Interviewer: The target is the MioC protein from Gammaproteobacteria, possibly a single domain of it: MEIDLIVGSMMGAAEYVADELEQDLIDKHQVTQHLDADLEELATDGSHIWLVCTSTHGAGDFPDNIQPFVDQLKTQSPDLSQLKYGIIALGSSQYDTFCQAGRNMDKLLTELGAKRIGKRLEIDAEEQPVPEDSALEWLPGWRDELEA

The starting minibinder is: MRKLTPEERYVLLLTLSMIRMIFKKIDRGEGGDPAFQARLEEDKREIRAALLAVGFDEAWVDRVLNGSDAEELFAKIEERLQ

Structure prediction before any mutation:
């Protein structure tokens, strides 16, 4: 399958998680990472799967590198009814807005008609010093649903 | 040292995760890749800023970021998080 790995990164942490996810996925799938995701360059017709890996910035905001993509989604309101996606969110339980960027992306994609594969993964930096381990533990279940 | 704000603490936790991954990639033999080196230079600037913001000594920060002694770096960051 074609997988667009859409990365919202603060301090590079989500980028490194995305790298580890890609290394696992490329045995069966074609993976493209997007640090500057542009909706006009992404397939929305269901031929590609979206996997969003994003941290939360400040008081619940998207990281700066993914915010333009979020703005495109809101402004253009594309029909995503054929799209399947997954969400991996990084955050801190010391914020009231724990993993809020990932939650907001999940809500936005669902409102545009997309179907989430599996559960949204929320990784707490307070409890998981090795976030890629949580992502790689989650990934087999997500792959089973994708590949079924 | 003063208490970290929730944001400072979160940034420092992410910094620690990033440093771990950098050394993991070096251990896997990726250190010679020009793309990795370009990314590493950008990451070092971000790591430096995060460490200085929470009160680490500038001379120490510059020394450890140009060195390869990961143990001292991890230990000091973990101590700051306590």
């Amino acid at each position: 399958m074609e997988i667009d790995l859409i990365v919202g990164s603060m301090m590079g942490a989500a980028e490194y998680v995305a790298d580890e996810l890609e290394q696992d996925l490329i045995d069966k799938h074609q993976v493209t990472q997007h640090l500057d995701a542009d909706l006009e360059e992404l397939a929305t017709d269901g031929s590609h799967i979206w996997l969003v890996c994003t941290s939360t910035h400040g008081a619940g905001d998207f990281p700066d590198n993914i915010q333009p993509f979020v703005d495109q989604l809101k402004t253009q309101s594309p029909d995503l009814s054929q799209l399947k996606y997954g969400i991996i969110a990084l955050g801190s339980s010391q914020y009231d807005t724990f993993c809020q960027a990932g939650r907001n992306m999940d809500k936005l994609l669902t409102e545009l008609g997309a179907k989430r594969i599996g559960k949204r993964l929320e990784i707490d930096a307070e409890e998981q010093p090795v976030p890629e381990d949580s992502a790689l533990e989650w990934l087999p279940g997500w792959r089973d649903e994708l590949e079924a | 040292m003063r208490k970290l704000t929730p944001e400072e603490r979160y940034v420092l936790l992410l910094t620690l995760s990033m440093i771990r991954m950098i050394f993991k990639k070096i251990d896997r033999g990726e250190g010679g890749d020009p793309a990795f080196q370009a990314r590493l230079e950008e990451d070092k600037r971000e790591i430096r800023a995060a460490l200085l913001a929470v009160g680490f000594d500038e001379a120490w920060v510059d020394r450890v970021l140009n060195g390869s002694d990961a143990e001292e770096l991890f230990a000091k960051i973990e101590e700051r998080l306590q």

Designer: All structures and binding effects here are computed predictions, not measurements.

Interviewer: What does L14F do in the binder's first helix?

Designer: L14 rests against target M10, M11 and A13. With phenylalanine, predicted binding is stronger, and this variant becomes the parent sequence. The ring keeps target A13 and reaches L90, G91 and A125, so it probably fills a nonpolar recess more fully than leucine.

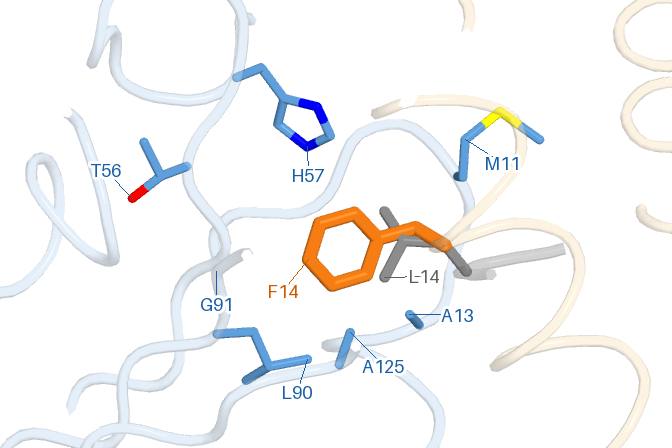
L14F beside target A13, L90, G91 and A125, with the old side chain gray, the new one orange and target residues blue. In every panel, a dashed line is a polar contact in that particular model; the text follows the consensus of the predictions, so the two can differ.

Interviewer: And the same substitution next door, L13F?

Designer: L13 lies against target A125 and E126. The variant is strongly disfavored by the calculation. Phenylalanine finds no new partner, while binder T15 loses target M11 and binder M21 loses target V17 and P131. The bulkier ring may shift how the helix sits.

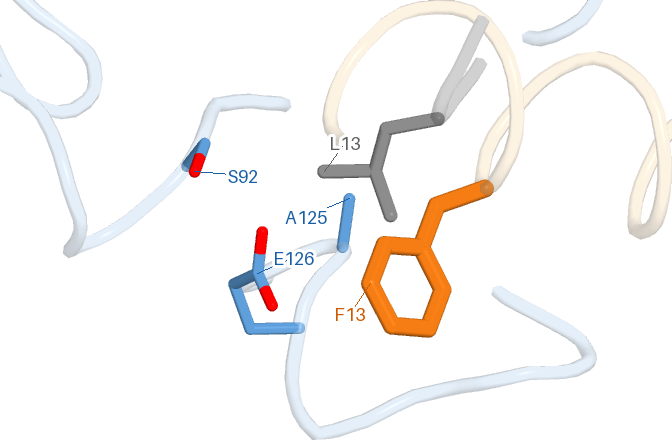
L13F with target S92, A125 and E126.

Interviewer: What about L13F+F14N?

Designer: Alongside L13's contacts, F14 touches target A13, L90, G91 and A125. The pair brings a large predicted loss. F13 adds target P129, but the small, polar N14 reaches only target M11 and A13, presumably leaving the recess underfilled. Since L13F is costly alone, the asparagine's share is unclear.

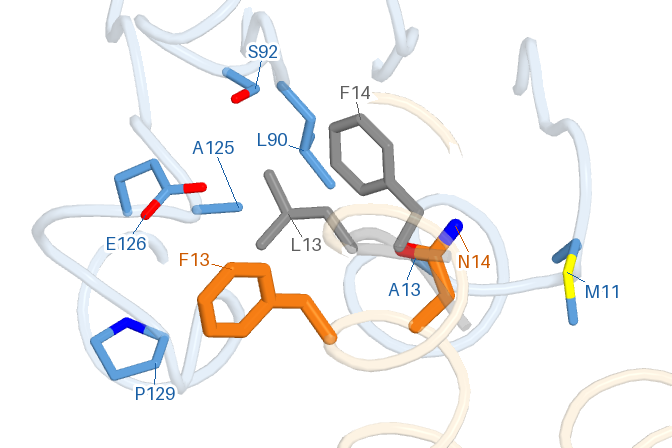
L13F+F14N with target M11, A13, L90, A125, E126 and P129.

Interviewer: How does D43W fare in the second helix?

Designer: D43 sits against target Y16 and hydrogen-bonds to it. Predicted binding is much weaker. The variant has no reliable placement on the target, so its contacts are unknown. Tryptophan cannot accept a hydrogen bond as aspartate does, and it may also be too large.

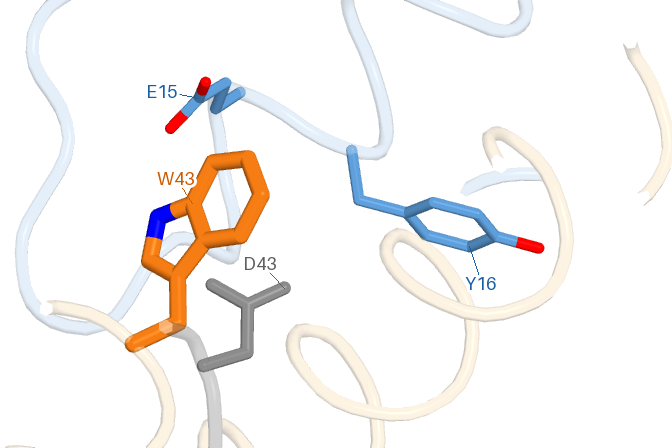
D43W near target E15 and Y16.

Interviewer: What happens with Y10R+S17H in the first helix?

Designer: Y10 lies among target T56, G91, S92 and Y95, bonding to the T56 backbone, and S17 touches target P131. This variant is far inferior by the score. R10 trades those contacts for a hydrogen bond to the target's G58 backbone, while H17 meets target A13 and P131. Binder M21 also loses packing. Removing the tyrosine ring is a plausible cause, but the substitutions cannot be separated.

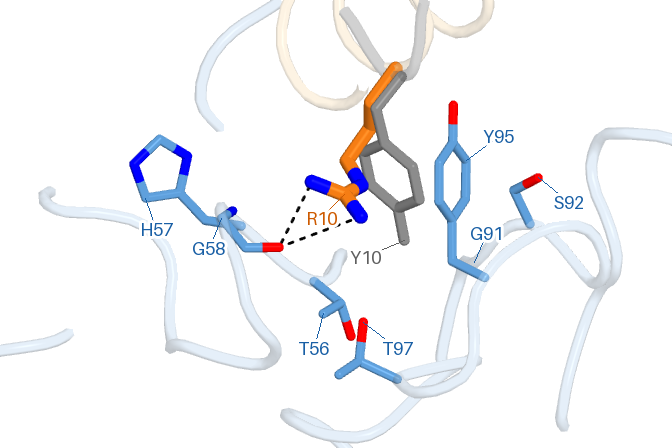
Y10R with target T56, G58, G91, S92 and Y95.

Interviewer: What does an aromatic ring do in M18Y?

Designer: M18, on the same helix, nestles against target M11, G12 and Y16. Predicted binding is sharply reduced. Tyrosine keeps those partners, and small changes elsewhere, such as binder T15 leaving target M11, hardly explain the drop. Flexible methionine may fit this spot better than a rigid ring.

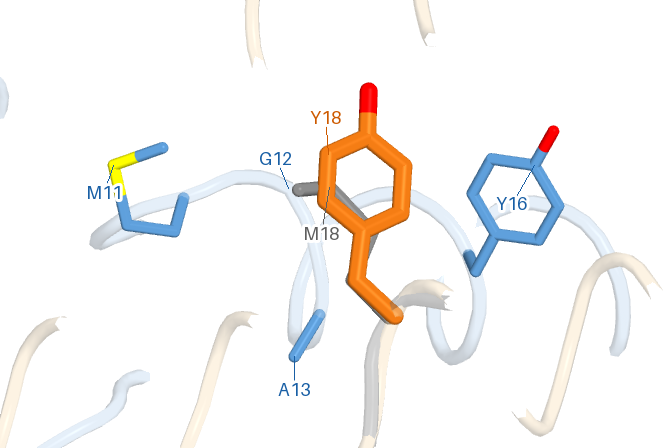
M18Y with target M11, G12, A13 and Y16.

Interviewer: And K25Y, farther along that helix?

Designer: In the parent sequence, K25 leans on target Y16 and forms a salt bridge with target E20. The calculation heavily disfavors tyrosine and yields no dependable bound arrangement. Losing a positive charge beside this acidic patch is the likely problem.

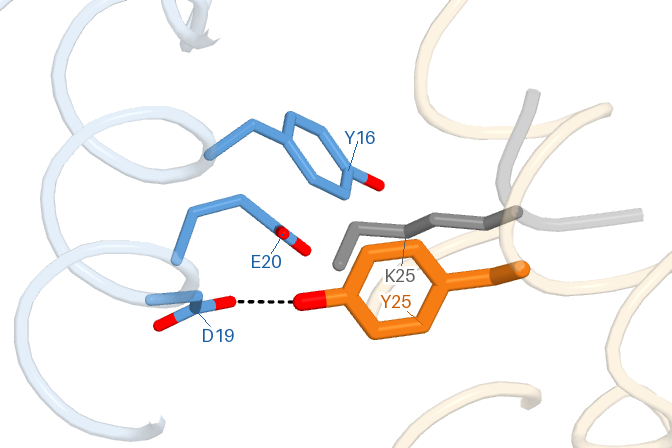
K25Y near target Y16, D19 and E20.

Interviewer: What about K25R+E46D, with both charges preserved?

Designer: K25 has those same contacts, and E46, in the second helix, only grazes target M10 and M11. Predicted binding is improved, so both substitutions enter the parent sequence. R25 retains target Y16 and E20, and adds a hydrogen bond to the target's Y16 backbone and a salt bridge to its E132. D46 just brushes target M11. Arginine's broad charged tip probably helps by serving several partners, though neither substitution appears alone.

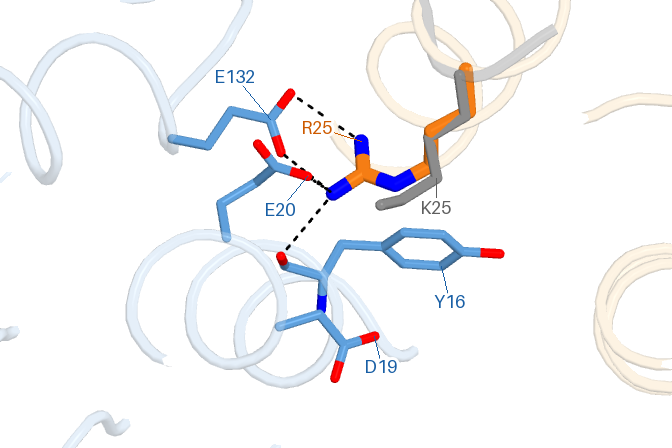
K25R with target Y16, D19, E20 and E132.

Interviewer: What comes of Y10E+R39Q?

Designer: Y10 now contacts target H57, G91, S92 and Y95 and hydrogen-bonds to T97. R39, in the second helix, pairs with target E15 and D19 and rests on Y16. The result is a large predicted loss. E10 keeps target Y95 and bonds to the G58 backbone, while Q39 scarcely reaches target Y16. Both the lost ring and the lost salt bridges could matter, as could added negative charge facing an acidic target.

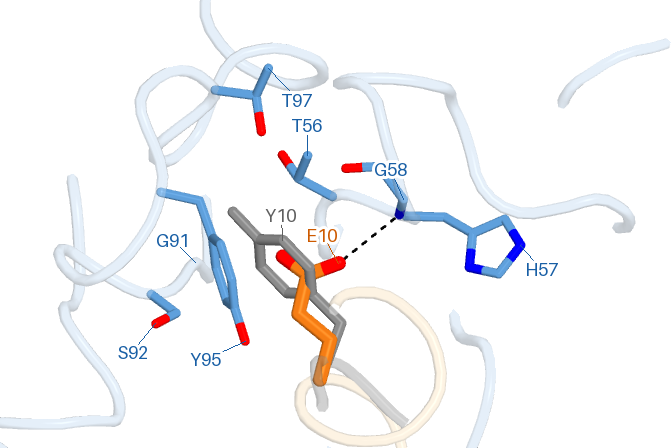
Y10E with target H57, G58, G91, S92, Y95 and T97.

Interviewer: And making the second helix more hydrophobic with D43L+D46V?

Designer: D43 holds its hydrogen bond to target Y16, whereas D46 has only a glancing contact with target M11. Predicted binding is far weaker, and the docking is too uncertain to describe. Like tryptophan, leucine cannot accept that bond, which suggests a shared cause, although valine may contribute.

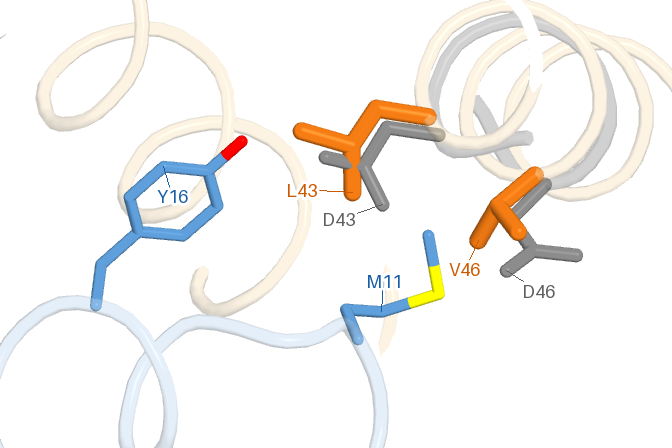
D43L+D46V laid onto the earlier design's pose, with target M11 and Y16.

Interviewer: What if a side chain is removed, as in L13G?

Designer: L13 currently touches target S92, A125 and E126. Glycine is far inferior by the score, with no trustworthy pose. It offers nothing to pack with and tends to destabilize helices. Together with L13F, this suggests the position needs some bulk, but not too much.

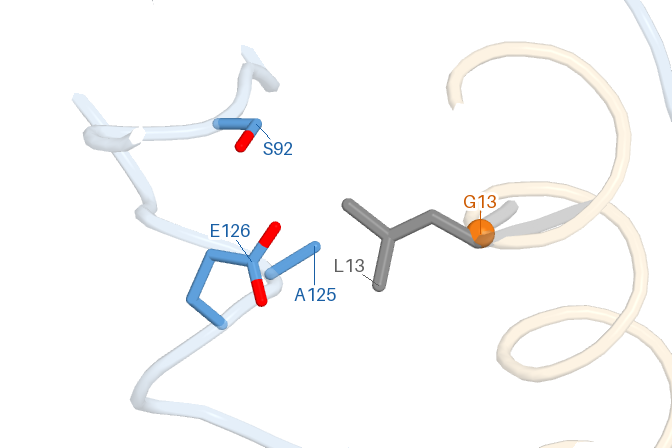
L13G laid onto the earlier design's pose, with target S92, A125 and E126.

Interviewer: How about E7H+R25N, at opposite ends of the first helix?

Designer: E7 hydrogen-bonds to the target's G58 backbone, and R25 engages target Y16, E20 and E132. Predicted binding is greatly reduced, and the complex has no convincing arrangement. Short, neutral asparagine cannot replace arginine's salt bridges, echoing K25Y, but histidine may share the blame.

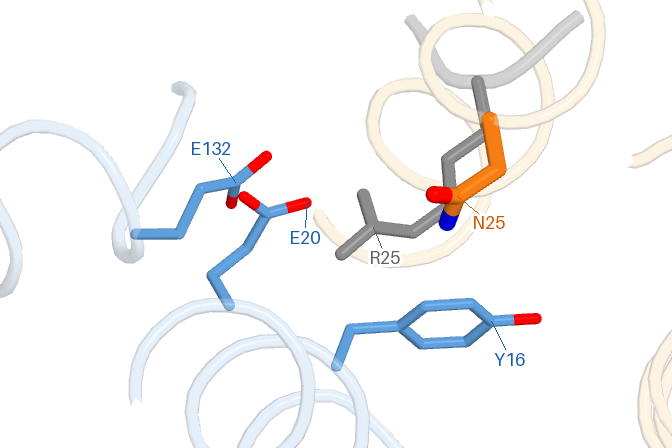
R25N near target Y16, E20 and E132.

Interviewer: What does R20Q+K24F do on that helix?

Designer: R20 lies against target P129, and K24 forms salt bridges with target E132 and D133. The calculation strongly disfavors the pair and cannot place the binder reliably. Both substitutions remove positive charge near acidic target residues, a likely cost that cannot be divided between them.

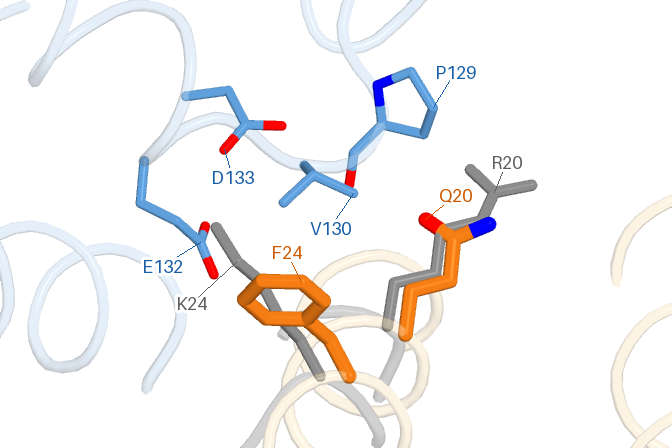
R20Q+K24F near target P129, V130, E132 and D133.

Interviewer: And reversing a charge with R28E?

Designer: R28, late in the first helix, forms a salt bridge with target E20. Predicted binding is weaker, though less drastically than with the previous variant. E28 makes no lasting contact with the target and is probably repelled by E20. Its place at the interface's edge may limit the damage.

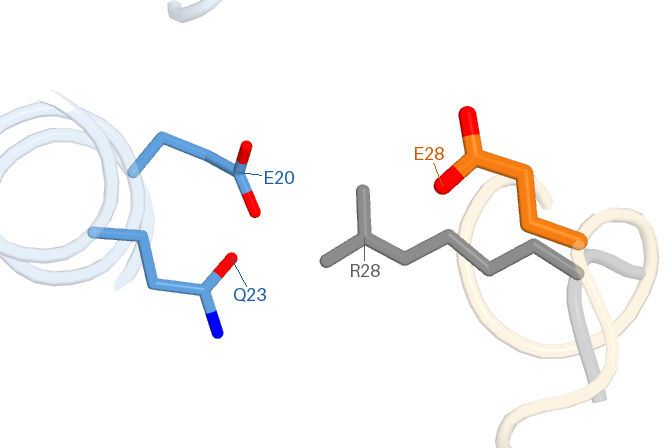
R28E with target E20 and Q23.

Interviewer: What about E7M+L13Y?

Designer: E7 bonds to the target's G58 backbone, and L13 sits against target S92, A125 and E126. There is a large predicted loss, with no credible pose to inspect. Methionine gives up the polar contact, and tyrosine puts a ring where phenylalanine already fares poorly. Either could be responsible.

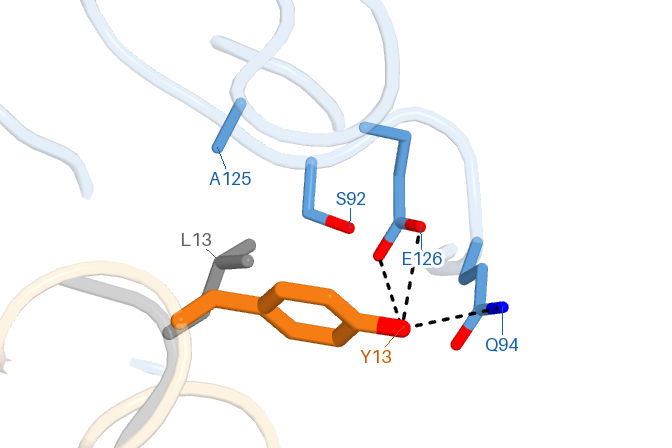
L13Y near target S92, Q94, A125 and E126.

Interviewer: What happens with S17N, in the middle of the first helix?

Designer: In the parent sequence, S17 touches only target P131. Asparagine is favored by the calculation and is carried forward. It keeps P131 and hydrogen-bonds to the target's P129 backbone, as serine does in the starting design. The longer amide probably reaches that backbone more readily, outweighing the contacts that binder Y10 and F14 lose with target G91.

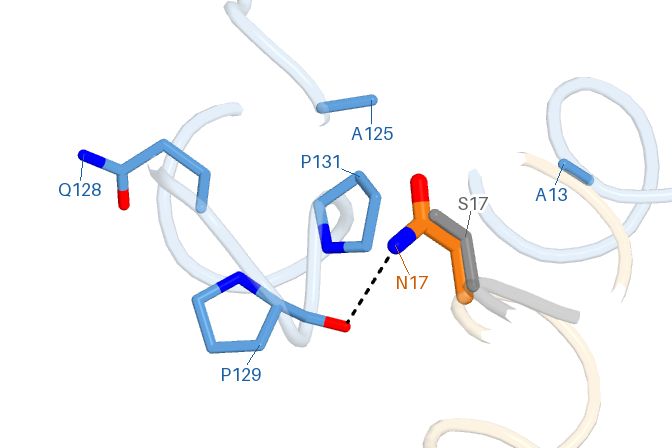
S17N with target A13, A125, Q128, P129 and P131.

Interviewer: And the conservative pair E7Q+L13I?

Designer: E7 now touches target H57 and hydrogen-bonds to it and to the G58 backbone, while L13 meets target A125 and E126. Predicted binding is reduced. Q7 keeps the hydrogen bonds but loses the packing, I13 retains only target A125, and binder R39 loses its salt bridge to target E15. Isoleucine's branching near the backbone may fit less well, or glutamate's charge may matter.

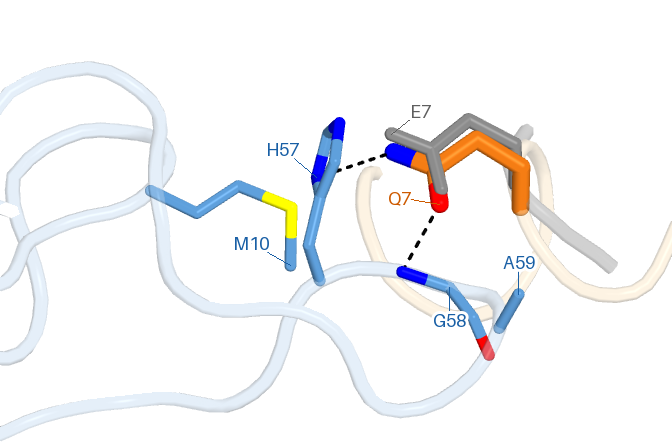
E7Q with target M10, H57, G58 and A59.

Interviewer: Which design comes out best overall?

Designer: The one carrying L14F+S17N+K25R+E46D, whose predicted binding is much stronger than the starting design's, with a confidently modelled interface: MRKLTPEERYVLLFTLNMIRMIFKRIDRGEGGDPAFQARLEEDKRDIRAALLAVGFDEAWVDRVLNGSDAEELFAKIEERLQ

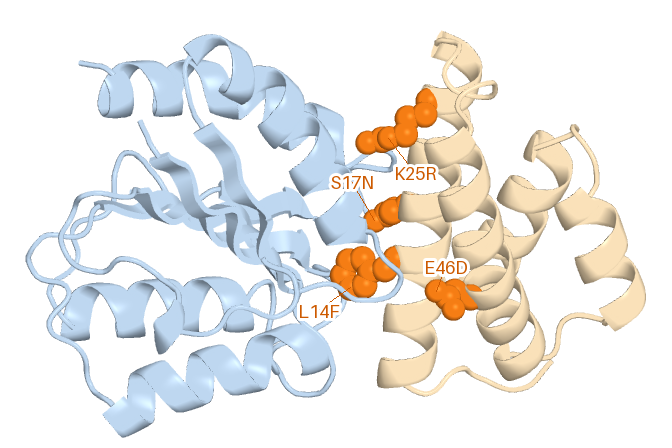
The whole final complex, with the target pale blue, the binder pale orange and side chains that differ from the start as orange spheres.

Interviewer: So what does this target want from a binder?

Designer: The predictions favor a first helix with a closely fitted, largely nonpolar center. Binder F14 fills the recess by target A13, L90 and A125, and binder M18 and M21 cover the surface around target Y16. Position 13 does best with leucine and position 17 with asparagine, which bonds to the target's P129 backbone. Binder E7 and Y10 engage the loop around target H57, though the evidence for keeping them comes only from paired substitutions.

Beside that center, the predictions favor positive charge: binder K24, R25, R28 and R39 face target E15, D19, E20, E132 and D133. Binder D43 supplies a small hydrogen-bond acceptor for target Y16. The changes they disfavor are rings at binder positions 13 and 18, glycine at 13, hydrophobic replacements at 43, and removing or reversing the charges that meet the target's acidic residues.